Client: What is the target, and where does the binder sit?

Consultant: It is a Fic/DOC family protein from Methanomethylovorans, possibly just one domain. The site is a largely helical, partly hydrophobic surface beside an acidic stretch. All structures and outcomes here are computed, so "better" reflects a prediction, not a measured affinity.

Client: The target sequence is: MYIVTADNIKDIHDEVIANSGGSPGVLIIGTLEHISFECNRKQRAFVKAAVALHGVVTMHPFFDGNKRTGLAIAYVILRSHGYELQAEEEDIIDFLLQVACYKVDLKGVEEWFRKSTVRA

The starting binder, a 125-residue nanobody, is: QVQLVETGGGLVQTGGSLRLSCKASGRGFSKYAVGWFRQAPGKERDFVAKITSRKGTTTYADSVKGRFTISRDNASNMVYLLMNNLKPEDTAVYYCAAGLGSLFGPSSTSFWNYWGQGTQVTVSS

In silico complex, binder last:
Amino acid sequence: MYIVTADNIKDIHDEVIANSGGSPGVLIIGTLEHISFECNRKQRAFVKAAVALHGVVTMHPFFDGNKRTGLAIAYVILRSHGYELQAEEEDIIDFLLQVACYKVDLKGVEEWFRKSTVRA
Amino acid sequence: QVQLVETGGGLVQTGGSLRLSCKASGRGFSKYAVGWFRQAPGKERDFVAKITSRKGTTTYADSVKGRFTISRDNASNMVYLLMNNLKPEDTAVYYCAAGLGSLFGPSSTSFWNYWGQGTQVTVSS
């Protein structure tokens, strides 16, 4: 079982900013701790990944890079459970925008992962 | 799952042209973006160009813009890099890669899941 920590999410965020730009920094550390706690209460891969993605994207724990970071941590969770995200970039971008605009709830994110992943 | 093999490298004179090919096999290749990277001796691996799967949207490093063209044929699982007006600084091992890495920036090798073994390009004076 993959264990999510605030430090893991921060480390992923640092990599995202270094590689794609944007302002570094944590806006709300308590939000990272909350997301990590909620992720670790879930045993199923798609639910755990959905909590991470939805949480980071909608709760904005960082100054910048929340969508990319949310995707990155969810991808790591999925891979650690033997799944690979296999979707076209345009569909992923559209999906992240819908999550950020509160048009997709947690259940919707879980379902999207179920449809957009394959067993690695 | 996806395997990538580069071909087309070689020795070429300054101002010359080469076309690199990346042949993919395996399930799901057609959904991934494909990128070309290069690594000169003693340097870090650098982004060259990428192309998305559905729209075929291309992005180029500034150093190659206007000289290199990436193209893609999903029916044959091929991606090409046409390199024109080659310069000595283009000398490197060229790698093709596939995955979701283009979403996280061209410098991020962590999210380019599949890599070829590389093909040498040498540009002489």

Consultant: Numbering runs sequentially along each chain, without an antibody scheme. The binder's CDR3 covers the target's helices, while CDR1 and CDR2 meet the stretch from E84 to D91.

Client: The first step is F104→M in CDR3. What does the phenylalanine touch?

Consultant: It rests against the target's R68, L71 and A72. Predicted binding is essentially unchanged, so the starting design remains the running best. Methionine lies against E15, V16 and A72 instead, suggesting that an aromatic ring is dispensable.

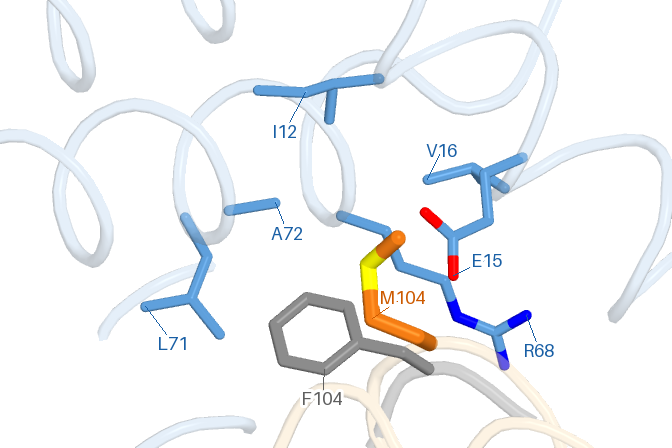
F104→M near target E15, V16, R68, L71 and A72, with the old side chain gray, the new orange and the target blue. Here and below, any dashes link polar atoms that lie close in one sampled model; only those that persist from model to model count as bonds in the text.

Client: What about S102→H, also in CDR3?

Consultant: The serine hydrogen-bonds to target E89. The predicted effect is negative. Histidine hardly reaches E89, and binder L100 loses target I92; the ring is probably too bulky to reproduce serine's bond.

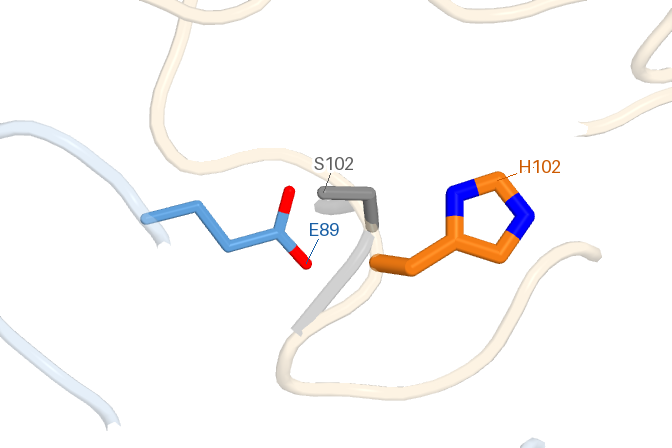
S102→H beside target E89.

Client: And R54→K/L100→P?

Consultant: R54, in CDR2, forms salt bridges with target E88 and D91; L100, in CDR3, contacts Y75, L85 and I92. The pair is predicted to bind worse. Lysine keeps only the D91 bridge, while proline gives up Y75 and gains A87 and a backbone bond to E89. Either lost contact could matter.

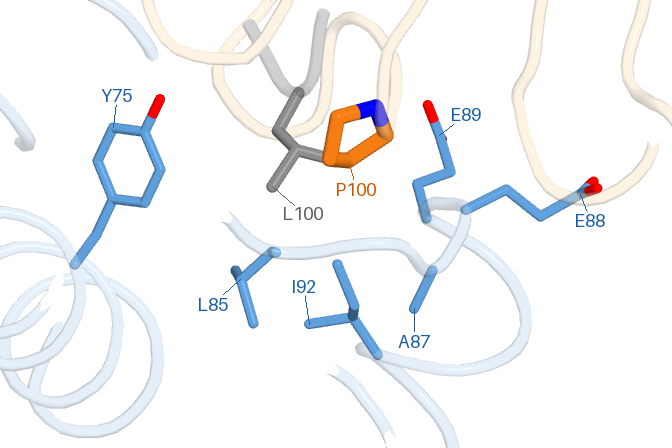
L100→P among target Y75, L85, A87, E88, E89 and I92.

Client: How does F104→I/F111→W/N113→R fare, all in CDR3?

Consultant: Besides F104's helix contacts, F111 leans on target A72 and Y75, and N113 hydrogen-bonds to Y75. Predicted binding is improved, making this the running best. Isoleucine holds L71 and A72. Tryptophan adds I12, V76 and a hydrogen bond to E15, and arginine pairs with E84 despite the nearby positive R79. Fuller hydrophobic coverage and the salt bridge plausibly help, though their shares are unknown.

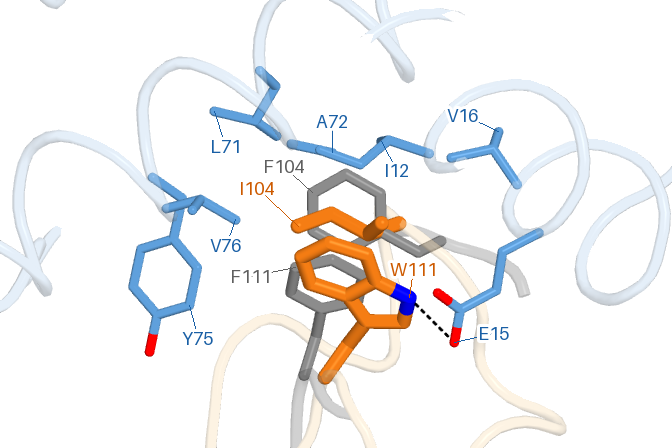
F104→I/F111→W with target I12, E15, V16, L71, A72, Y75 and V76.

Client: Next is Y114→F, at the end of CDR3.

Consultant: The tyrosine now only grazes target E84. The change is predicted to be tolerated, without displacing the running best. Phenylalanine settles against E84, so the hydroxyl seems unnecessary.

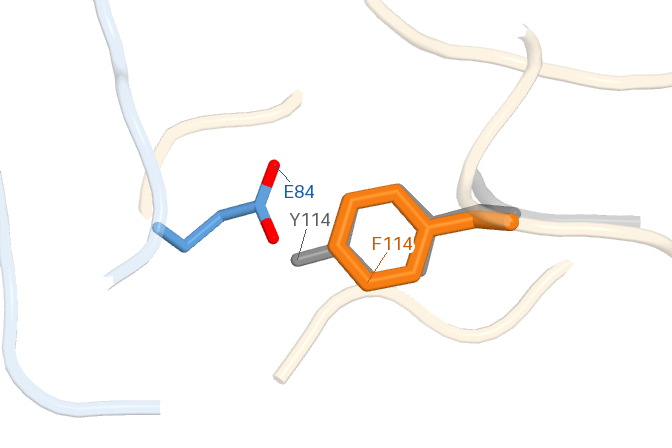
Y114→F beside target E84.

Client: What happens with S102→K?

Consultant: It replaces the serine bonded to target E89, and is predicted to be severely damaging. No reliable binding arrangement emerges. Lysine's charge ought to suit glutamate, but this and the histidine result suggest that small size matters more.

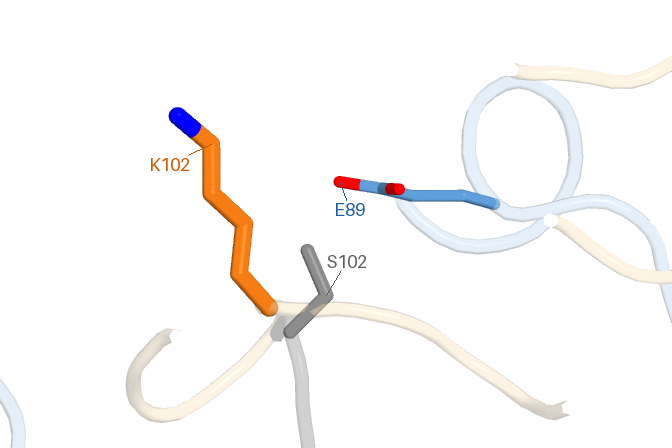
S102→K with target E89.

Client: Then G28→D/K55→S/S110→E?

Consultant: G28, in CDR1, brushes target Q86; K55, in CDR2, lies against E90; S110, in CDR3, hydrogen-bonds to E15. The combination is inferior by the score. Aspartate finds no stable partner, serine hydrogen-bonds to E90, and glutamate sits against E15. Repulsion there is a likely contributor, as is removing a positive charge beside E90.

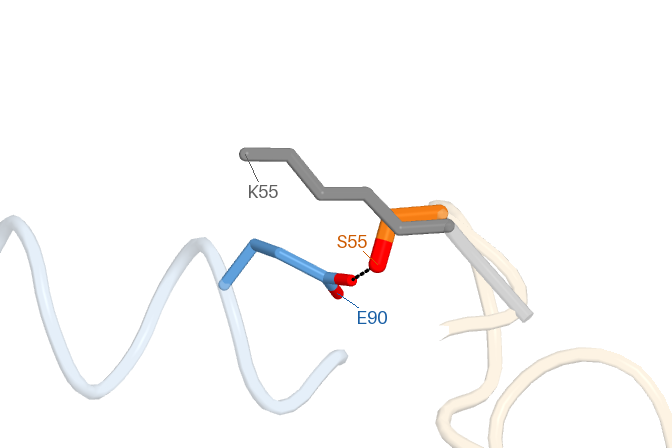
K55→S beside target E90.

Client: What does I104→W do?

Consultant: The isoleucine contacts target L71 and A72. With tryptophan, predicted binding is reduced. It adds V16 and a bond to R68's backbone, but binder S108 and W111 lose their bonds to E15, and W111 loses I12. The large ring appears to unsettle its neighbours.

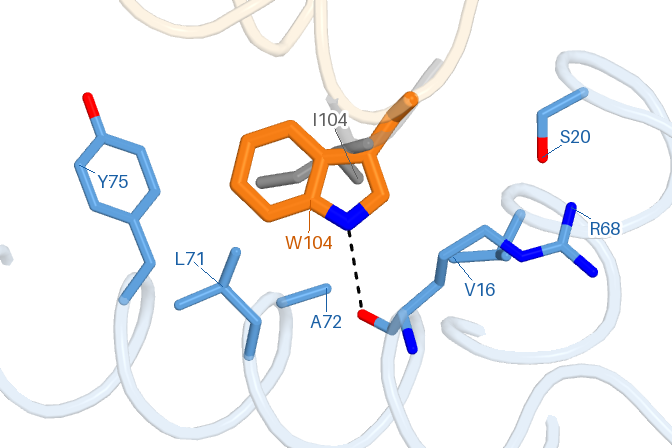
I104→W among target V16, S20, R68, L71, A72 and Y75.

Client: And combined, as Y32→N/I104→W?

Consultant: Y32, in CDR1, bonds to the backbone of target L85 and rests on Q86, while I104 holds L71 and A72. The predicted effect is strongly negative, leaving no trustworthy model of the complex. Since tryptophan alone costs less, asparagine probably adds harm, at least in this pairing.

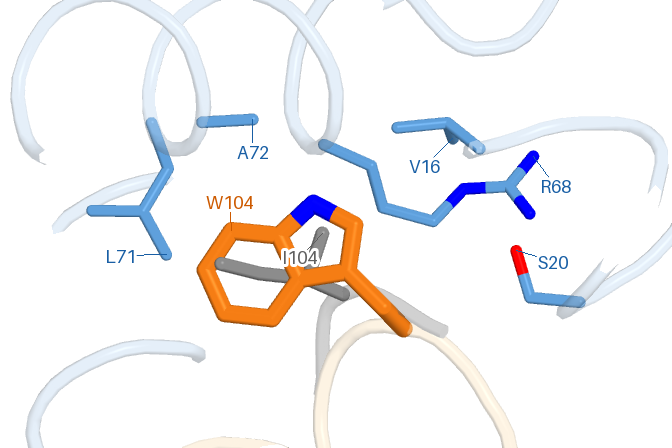
I104→W with target V16, S20, R68, L71 and A72.

Client: How about Y32→Q/A33→G/S53→R?

Consultant: Y32 has those L85 and Q86 contacts; neighbouring A33 and CDR2's S53 only skim target E89 and E88, respectively. The score is about level, and the running best stands. Glutamine and glycine make little contact, while arginine takes over the E88 salt bridge from binder R54. Tyrosine is thus replaceable here, though arginine may be compensating.

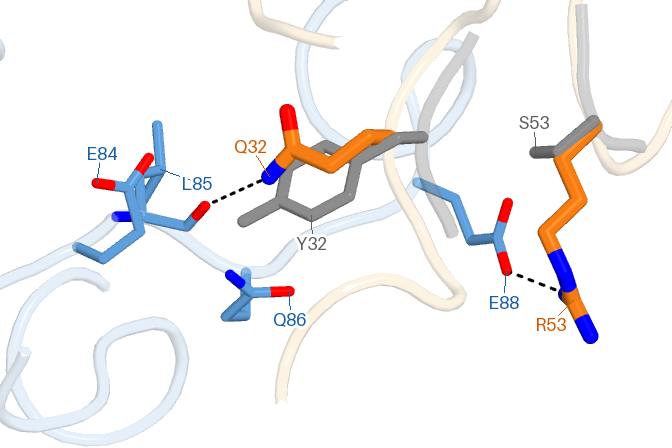
Y32→Q/S53→R along target E84, L85, Q86 and E88.

Client: Next comes R54→K/Y114→W.

Consultant: R54 bridges to target E88 and D91 and touches E90; Y114 scarcely meets E84. This pair is predicted to be advantageous and becomes the running best. Lysine keeps the D91 bridge and contact with E88 and E90, while tryptophan lies against E84. Its broad ring may help, but neither change is tested alone. The result hints that proline caused the earlier setback involving R54→K.

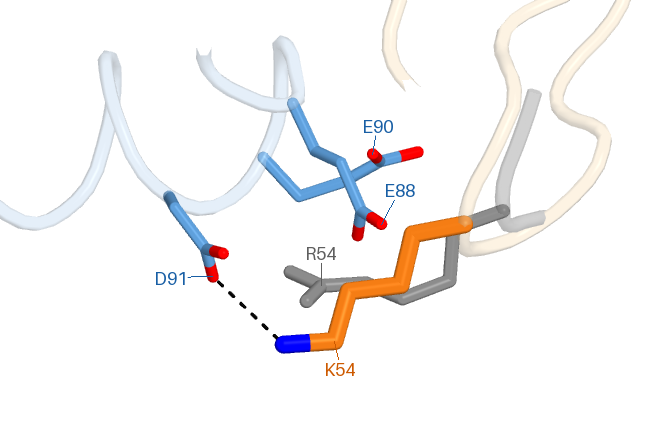
R54→K near target E88, E90 and D91.

Client: What about R113→S?

Consultant: The arginine pairs with target E84 and touches R79. The serine version is predicted to bind worse. It hydrogen-bonds to Y75, as the original asparagine does, so the salt bridge apparently outweighs any repulsion from R79.

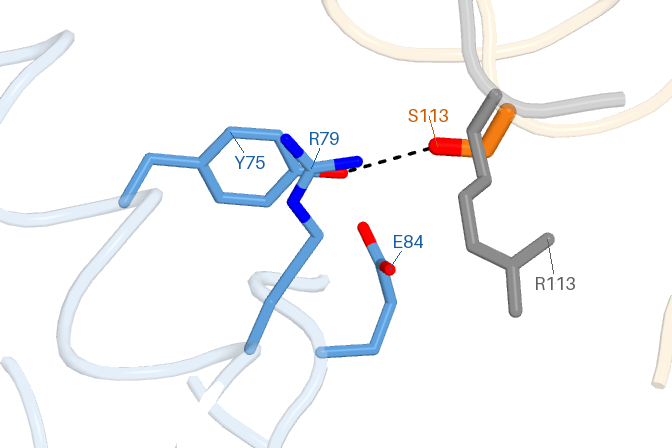
R113→S with target Y75, R79 and E84.

Client: And S107→T, in CDR3?

Consultant: The serine lies against target N19. Threonine is superior by the score and joins the running best. It hydrogen-bonds to both N19's side chain and backbone, and binder P106 now meets S20. The added methyl may hold the hydroxyl in a useful orientation.

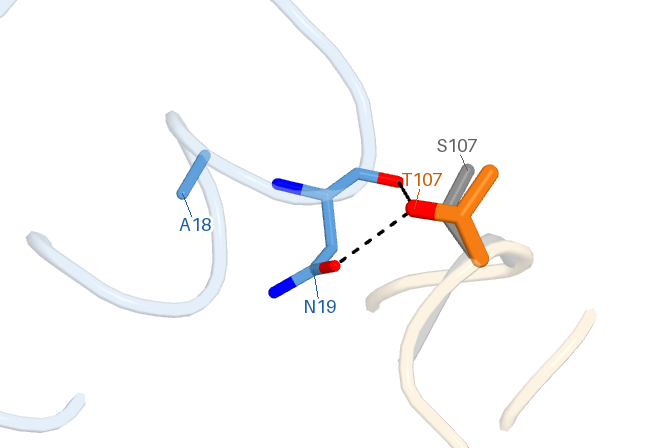
S107→T beside target A18 and N19.

Client: What follows from S53→N/L103→P/I104→M?

Consultant: S53 skims target E88. L103, in CDR3, contacts L71, E89, I92 and I93 and bonds through its backbone to R68; I104 holds L71 and A72. Predicted binding is greatly reduced. Asparagine stays peripheral, proline loses I93 and the R68 bond, and methionine shifts to K67, R68, I93 and L97. Binder S102 also loses its E89 bond. Proline may reshape the loop, especially as methionine is tolerated in the starting design, but this is not isolated.

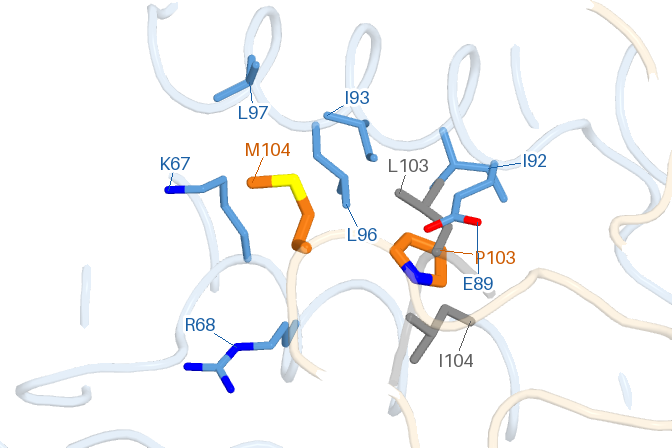
L103→P/I104→M, with the old binder overlaid on the new pose, near target K67, R68, E89, I92, I93, L96 and L97.

Client: And G56→K, in CDR2?

Consultant: The glycine is only marginally in contact with target E90. The predicted effect is neutral, and the change is not kept. Lysine finds no lasting partner, so its charge probably goes unused.

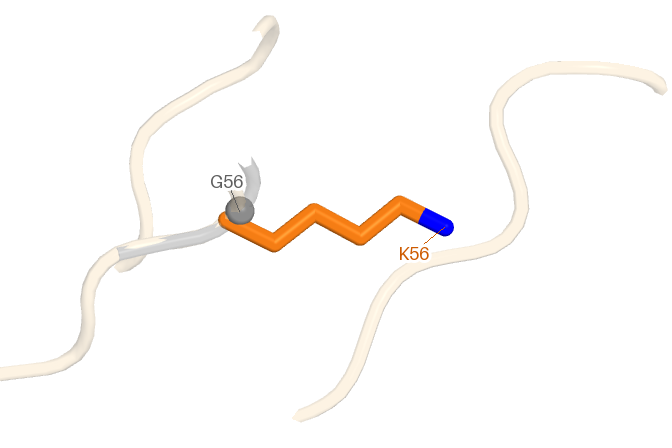
G56→K, with no target residue close enough to be drawn.

Client: Which design is best overall?

Consultant: The one carrying R54→K/F104→I/S107→T/F111→W/N113→R/Y114→W. It is predicted to bind far better than the start, with a confidently modelled interface.

Its sequence is: QVQLVETGGGLVQTGGSLRLSCKASGRGFSKYAVGWFRQAPGKERDFVAKITSKKGTTTYADSVKGRFTISRDNASNMVYLLMNNLKPEDTAVYYCAAGLGSLIGPTSTSWWRWWGQGTQVTVSS

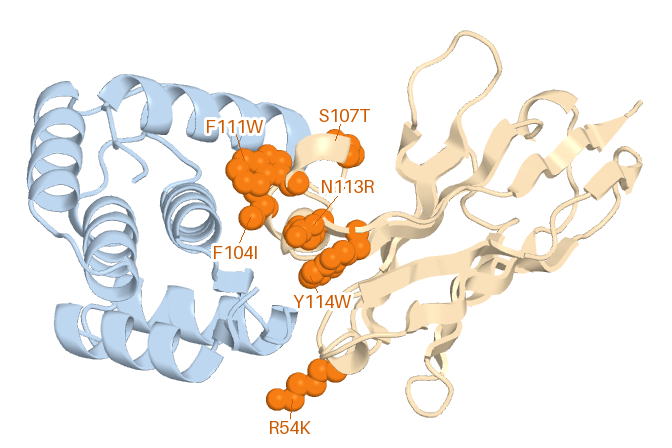
The final complex, with the target pale blue, the binder pale orange and the changed side chains as orange spheres.

Client: So what does this target want?

Consultant: The predictions favor a hydrophobic CDR3 core: leucines at binder 100 and 103, a moderately sized residue at 104, and tryptophan at 111, together covering target I12, L71, A72, Y75, V76, L85, I92 and I93. Around it, they favor small hydroxyl side chains, serine 102 for target E89 and threonine 107 for N19. Positive residues at binder 54 and 113 pair with target D91 and E84, with tryptophan 114 also against E84.

They disfavor bulk at binder 102, tryptophan at 104 and serine at 113. On weaker evidence from combined changes, they also disfavor proline at 100 or 103, asparagine at 32, and an acid facing target E15.